Engineer: A strand methionine, ringed by aromatic and aliphatic binder side chains, marks this site on the signal recognition particle 19 kDa protein from TACK group archaea.

The target sequence is MRKLDKFIIWPVYFDINKTRKEGRRVPKNLAVVSPKILEVKEAADKLGLENEVNLEAHFPKMPWAKMGMLMVEKRESKEELIQDLARHLQKIKSQQAAQLAKR

The starting minibinder is HEEEEKEKKIDKLYLLIMEFKDFIKKSKKISKDSKEDYEKYYKSIFGYLKMAKNMPFSEVKSYLIQEYNFLSKIFEELKKAQ

Here is the predicted structure of the unmutated complex.
């Protein structure tokens, strides 16, 4: 049986360069530079969360901004989900930075 | 005509959103938190449609097609689960 309850996650929630009024939902020490929707999806996949991506979605507060969105199964509170995603997103971004540095 | 096709796709998506909105509002099985998120989702589409009326069809065509398909899919999933 599919669950009716899902949360919607926007990449701006994790953007270190956005204010909370602009959509950031985590403190800056949990935020990242330029979060992408597919990176957020990867974080959800690593958490084992059922999810579905919409690449065409525009953020409600910035209708010109096509950033995509992720629909995620409800397993925990939205605040807990956002923090778990943020921590994994930071790992993903850190690994990307290490790969580009090519040591 | 491109403008007629654009208006037709906008009207079709608008109608689907109104059906979806009514379904979400009436559902007794969807939690309040998820209803709020679904509302933000369909409101994002409404906001885009207002802009799309003043944009060339070539710039909005992909959005209108793909968003209709995505909303249709989500709506069918919710109807099956209820």

How do they meet?

Analyst: Every structure and binding change here is computed, not measured. The binder's second and third helices cover the target's strands around that methionine, Met71, while a binder loop lies against target Leu4 and Asp5.

Engineer: Is Ile74→Leu, in the binder's third helix, a gain or a loss for binding?

Analyst: A predicted gain. Isoleucine touches target Met71, and leucine keeps that contact while also reaching target Lys6. Binder Ala81 picks up target Lys3 as well. Branching farther from the backbone probably fits this patch better. The variant becomes the running best.

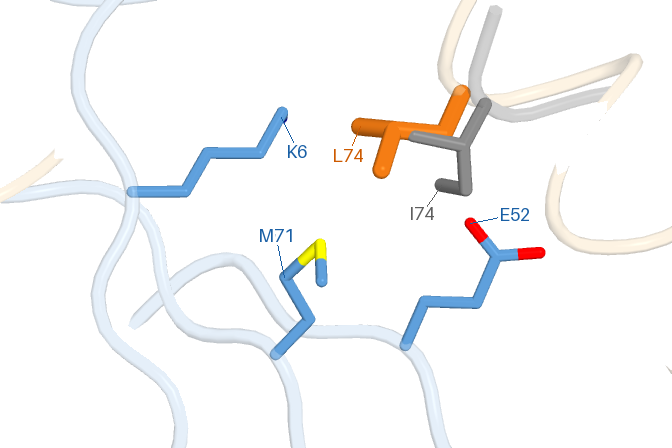
Ile74→Leu beside target Lys6, Glu52 and Met71, with the old side chain gray, the new one orange and target residues blue. In every panel, a dashed line is a polar contact in that particular model; only those that persist from model to model count as bonds in the text.

Engineer: How does the Glu77→Asp substitution alter the interaction?

Analyst: The modelled interaction is greatly diminished. On the third helix, glutamate forms a salt bridge with target Lys6, despite the like charge of target Glu52 nearby. Aspartate, a carbon shorter, finds no lasting partner in this variant, and binder Asp33 loses its bridge to target Lys74. Reach may be the problem in this setting.

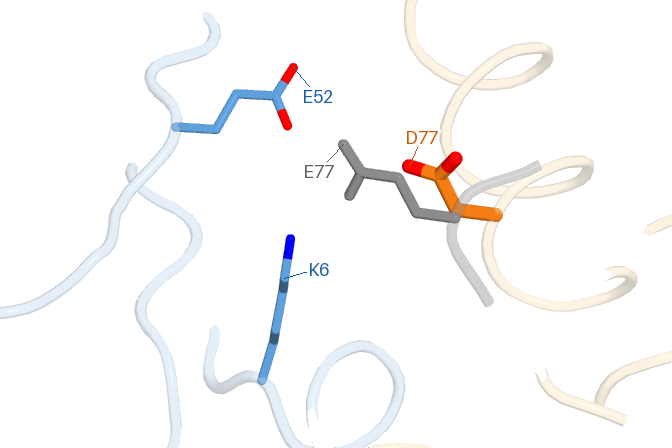
Glu77→Asp with target Lys6 and Glu52.

Engineer: What do Asp37→Leu, Lys40→Arg and Tyr48→Glu together do to binding?

Analyst: They weaken predicted binding severely, leaving no reliable placement for the binder. In the running best's second helix, Asp37 bonds to the backbone of target Ile8 and pairs with target Lys78, Lys40 grazes target Pro60, and Tyr48 rests against target His58. The blame cannot be assigned to any one substitution.

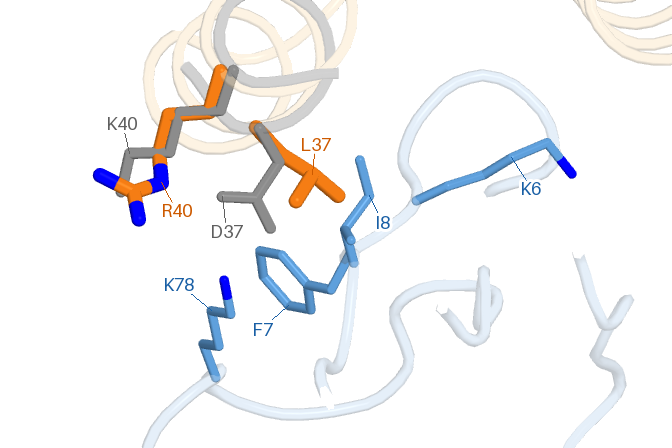
Asp37→Leu and Lys40→Arg laid onto the earlier pose, with target Lys6, Phe7, Ile8 and Lys78.

Engineer: Compare the Lys73→Asn variant with the running best: which binds more tightly?

Analyst: Neither; they look equivalent in the prediction. This third-helix lysine makes a salt bridge with target Glu52, whereas asparagine makes no persistent contact. The bridge seems to add little, perhaps because water competes for both charges. Lys73 stays.

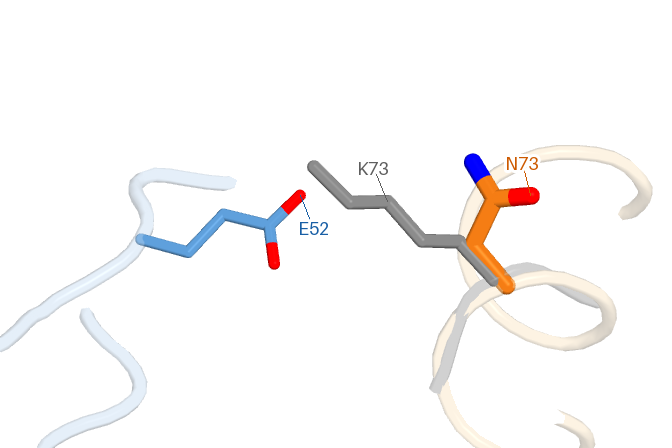
Lys73→Asn with target Glu52.

Engineer: In your view, is Lys40→Glu a gain or a loss?

Analyst: A computed gain. Lysine only brushes target Pro60, while glutamate settles against it and hydrogen-bonds to target Trp10. A carboxylate can accept a bond from the indole NH, which lysine cannot, and that plausibly explains the benefit. Binder Ala81 lets go of target Lys3, but Glu40 joins Leu74 in the running best.

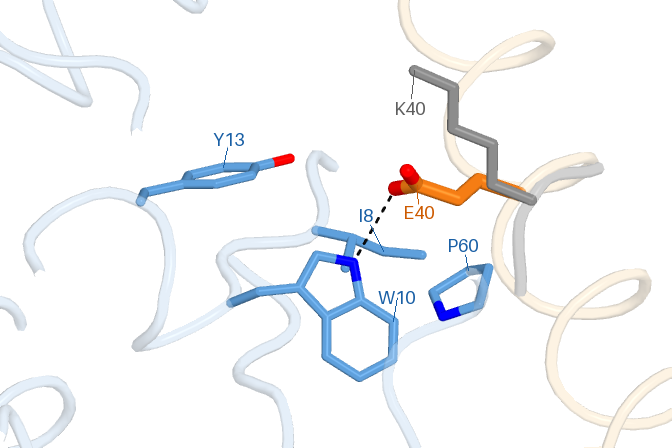
Lys40→Glu with target Ile8, Trp10, Tyr13 and Pro60.

Engineer: State how Ile30→His alters the interaction.

Analyst: It is sharply diminished in the model. Isoleucine in the binder loop lies against target Leu4, while histidine hydrogen-bonds to target Asp5 instead. Binder Tyr38 and Leu78 also lose their hold on Leu4. The new polar bond apparently cannot repay the loss of the cluster around that leucine.

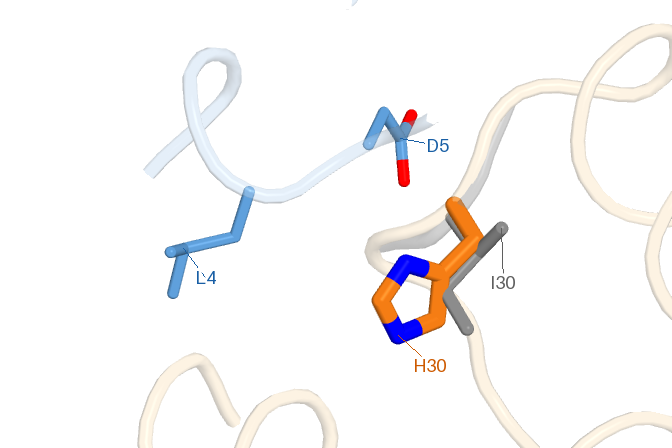
Ile30→His with target Leu4 and Asp5.

Engineer: What happens to binding with Asp33→His, Ser34→Tyr and Tyr38→Arg?

Analyst: It is predicted to weaken greatly. These second-helix positions normally link Asp33 to target Phe7 and Lys74, Ser34 to the backbone of target Lys6, and Tyr38 to the backbones of target Leu4 and Lys6. In the variant the binder shifts, histidine and tyrosine find no stable partners, and arginine merely skims target Pro60. The binder loop loses contacts too. The individual effects cannot be separated.

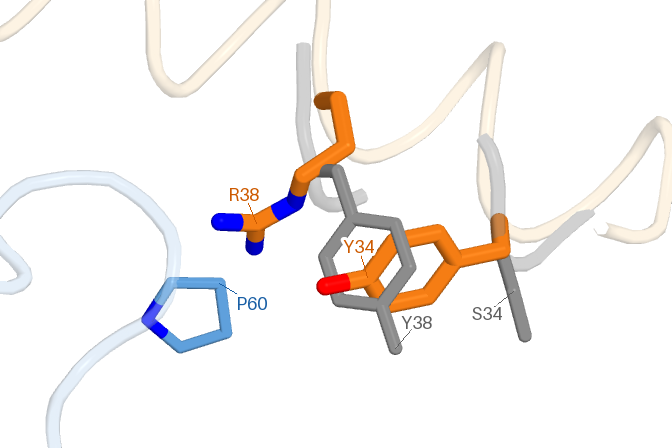
Tyr38→Arg and Ser34→Tyr with target Pro60, the old binder laid onto the new pose.

Engineer: Which binds more tightly, the Lys73→Arg variant or the running best?

Analyst: Neither, as modelled. Arginine preserves lysine's salt bridge with target Glu52. Since asparagine does about as well without it, this position looks tolerant. Lysine is retained.

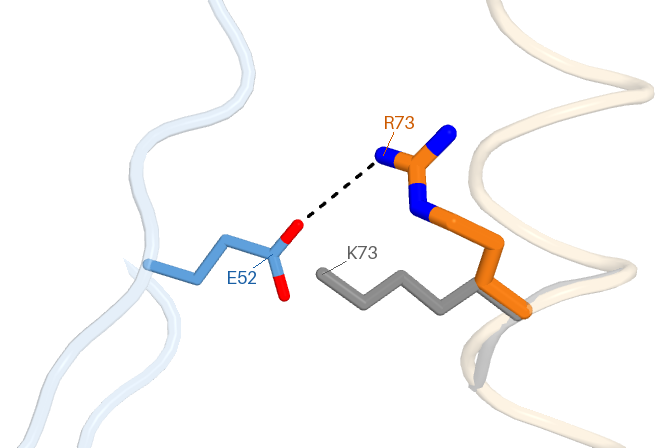
Lys73→Arg with target Glu52.

Engineer: Does Glu40→Asn come out as a gain or a loss?

Analyst: A large predicted loss. Asparagine gives up the hydrogen bond to target Trp10 and scarcely reaches Pro60, while binder Asp37 no longer nestles against target Phe7 and Lys78. Taken with the lysine result, this suggests that position 40 needs both length and a good hydrogen-bond acceptor.

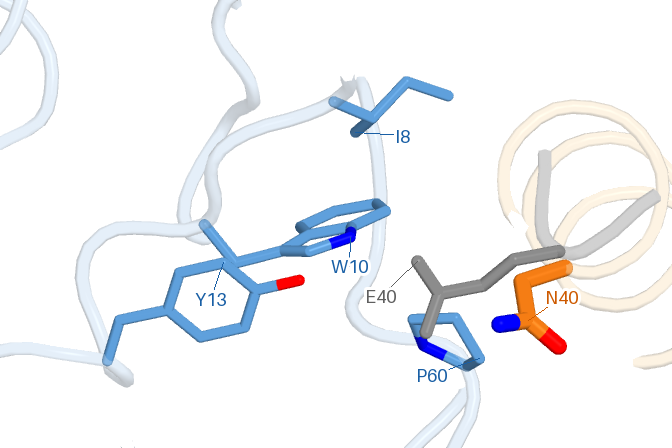
Glu40→Asn with target Ile8, Trp10, Tyr13 and Pro60.

Engineer: How does Lys29→Glu change the interaction?

Analyst: It leaves the computed interaction essentially unaltered. Either loop residue leans on target Leu4. That contact probably uses the methylene groups both share, so reversing the charge matters little. Lys29 stays.

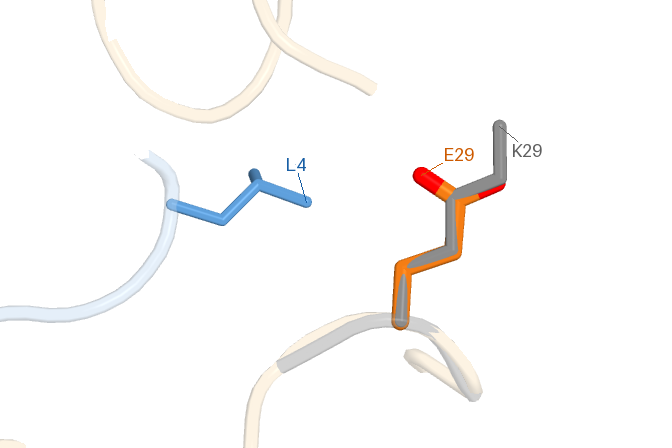
Lys29→Glu with target Leu4.

Engineer: What does Ala81→Leu do to binding?

Analyst: It weakens modelled binding markedly. Both residues touch target Leu4 from the end of the third helix, but with leucine there, binder Lys29 and Ile30 lose that same partner. New hydrogen bonds from binder Ser34 to target Asp5 and Lys74 do not compensate. The larger side chain may crowd the binder loop away from Leu4.

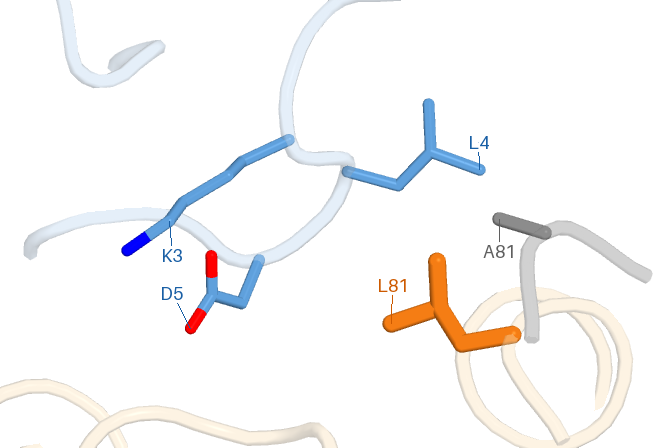
Ala81→Leu with target Lys3, Leu4 and Asp5.

Engineer: Compare a variant carrying Asp33→Glu, Ser34→Val and Phe70→Lys with the running best. Which binds more tightly?

Analyst: The running best, by a wide predicted margin. Glu33 keeps target Phe7 but lacks the bridge to target Lys74. Val34 adds nonpolar contact but loses serine's bond to the backbone of target Lys6. On the third helix, Phe70 spans target Glu52, Asn54, Met69 and Met71, whereas lysine holds only Asn54, with a hydrogen bond. Any of these losses could contribute.

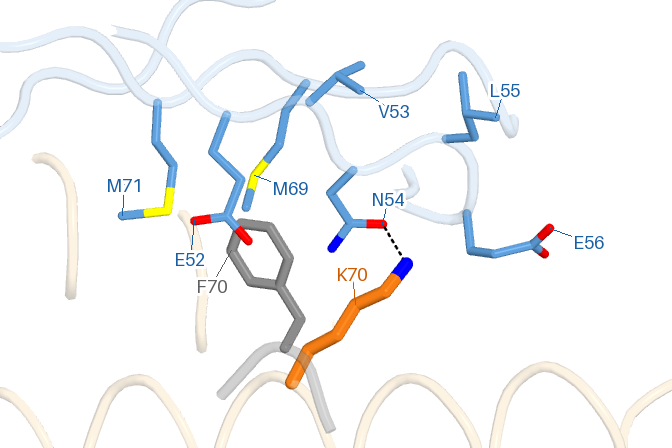
Phe70→Lys with target residues including Glu52, Asn54, Met69 and Met71.

Engineer: Are Asp11→Met, Glu67→Asn and Glu77→Asp together a gain or a loss?

Analyst: A gain, by the prediction. Position 11, in the first helix, has no settled target contact before or after. On the third helix, Asn67 keeps glutamate's hydrogen bond to target Asn54 and adds one to the backbone of target Glu56, a residue binder Ser62 now bonds to as well. Asp77 trades the bridge with target Lys6 for a backbone bond to target Met1, still near the like charge of Glu52.

Glu77→Asp fares badly alone, so its effect appears to depend on its companions, though none can take sole credit. All three enter the running best.

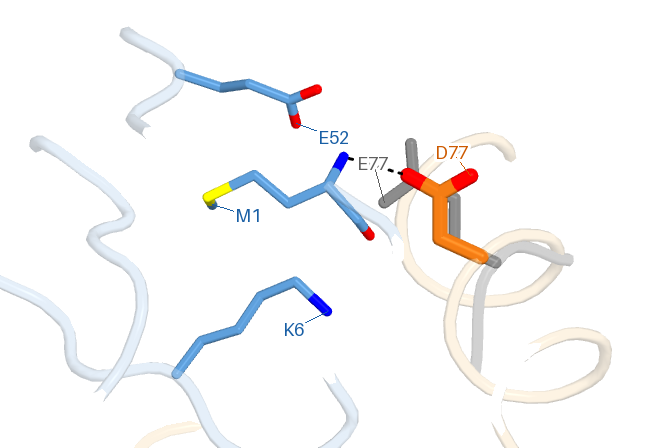
Glu77→Asp with target Met1, Lys6 and Glu52.

Engineer: State how the Asp37→Pro substitution alters the interaction.

Analyst: The predicted interaction is heavily diminished. Proline still touches target Phe7 and Ile8, but loses the backbone bond to Ile8 and the salt bridge with target Lys78. Binder Ser31 also releases target Asp5. The missing polar links probably matter, and proline may distort the second helix besides.

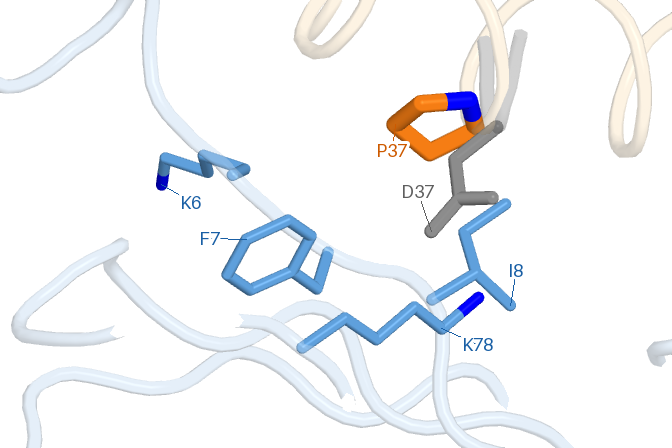
Asp37→Pro with target Lys6, Phe7, Ile8 and Lys78.

Engineer: What does Ser31→Arg do to binding?

Analyst: It weakens computed binding substantially. The loop serine's hydroxyl bonds to target Asp5 and Lys74. Arginine keeps the main-chain bond to Asp5 but loses those side-chain bonds, and binder Asp33 parts from target Lys74. A long, positive side chain seems poorly suited to a spot beside that lysine.

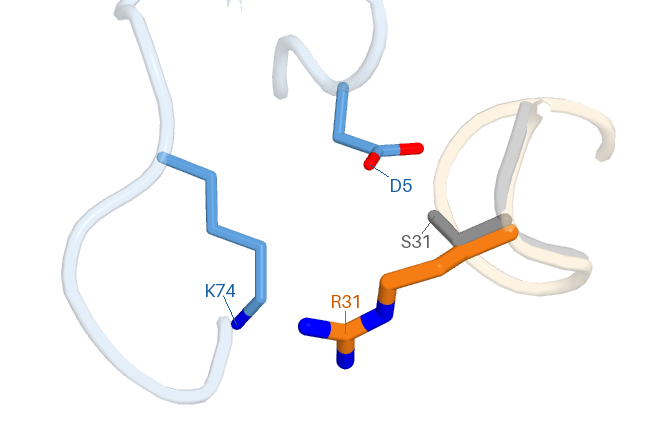
Ser31→Arg with target Asp5 and Lys74.

Engineer: Which holds the target more tightly, the Leu74→Gly variant or the running best?

Analyst: The running best is expected to, by far. Glycine has no side chain to replace leucine against target Lys6 and Met71, and binder Tyr38 loses its packing against Lys6 too. The substitution likely leaves a cavity and may loosen the helix.

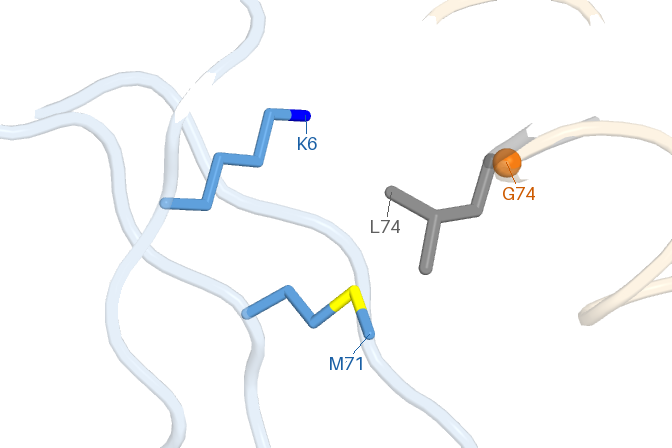
Leu74→Gly with target Lys6 and Met71.

Engineer: Would you call Ser62→Asn a gain or a loss?

Analyst: Neither; the prediction is a wash. Serine on the third helix hydrogen-bonds to target Glu56, while asparagine only grazes it. That bond appears dispensable, and Ser62 stays.

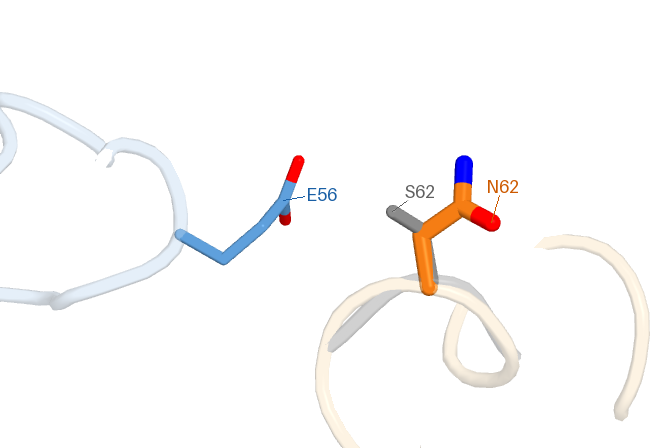
Ser62→Asn with target Glu56.

Engineer: How does Phe70→Glu alter the interaction?

Analyst: It is drastically diminished in the model, with no dependable bound arrangement from which to read new contacts. The phenylalanine ring covers target Met69 and Met71 alongside Glu52 and Asn54. Glutamate would remove that nonpolar cover and bring a negative charge near Glu52, either of which could explain the result.

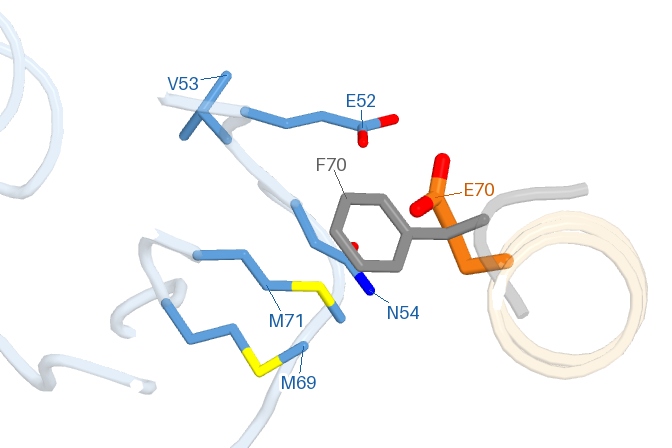
Phe70→Glu with target Glu52, Val53, Asn54, Met69 and Met71.

Engineer: Which design is best overall?

Analyst: The one carrying Asp11→Met, Lys40→Glu, Glu67→Asn, Ile74→Leu and Glu77→Asp. Its predicted binding is far better than the start's, and its interface is modelled with confidence.

Its sequence is HEEEEKEKKIMKLYLLIMEFKDFIKKSKKISKDSKEDYEEYYKSIFGYLKMAKNMPFSEVKSYLIQNYNFLSKLFEDLKKAQ

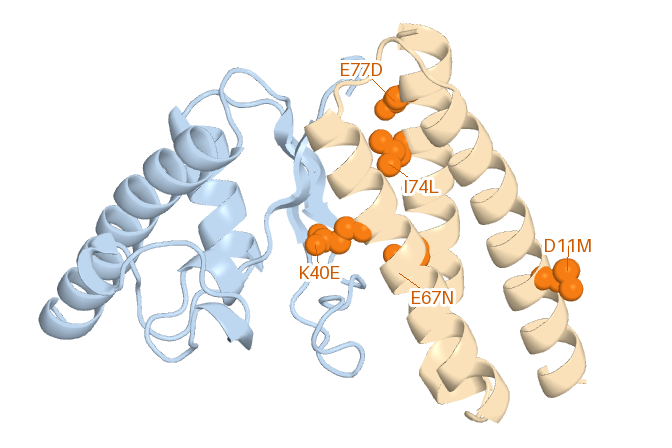
The whole final complex, with the target pale blue, the binder pale orange and side chains that differ from the start as orange spheres.

Engineer: What does this target want from a binder?

Analyst: The predictions favor nonpolar cover over the target's strand methionines, from an aromatic ring at binder position 70 and leucine at 74. Around target Leu4, they favor hydrophobic Ile30 and a small residue at 81.

They also favor polar side chains of the right length: Ser31 for target Asp5 and Lys74, Asp37 for target Lys78 and the Ile8 backbone, and Glu40 for target Trp10. Binder Ser34, Tyr38 and Asn67 bond to the target's backbone, though their value is seen only in combined substitutions. Positions 29, 62 and 73 tolerate the replacements tried.

The predictions argue against charge at 70, glycine at 74, proline at 37, histidine at 30, asparagine at 40, bulk at 31 or 81, and shortening Glu77 on its own.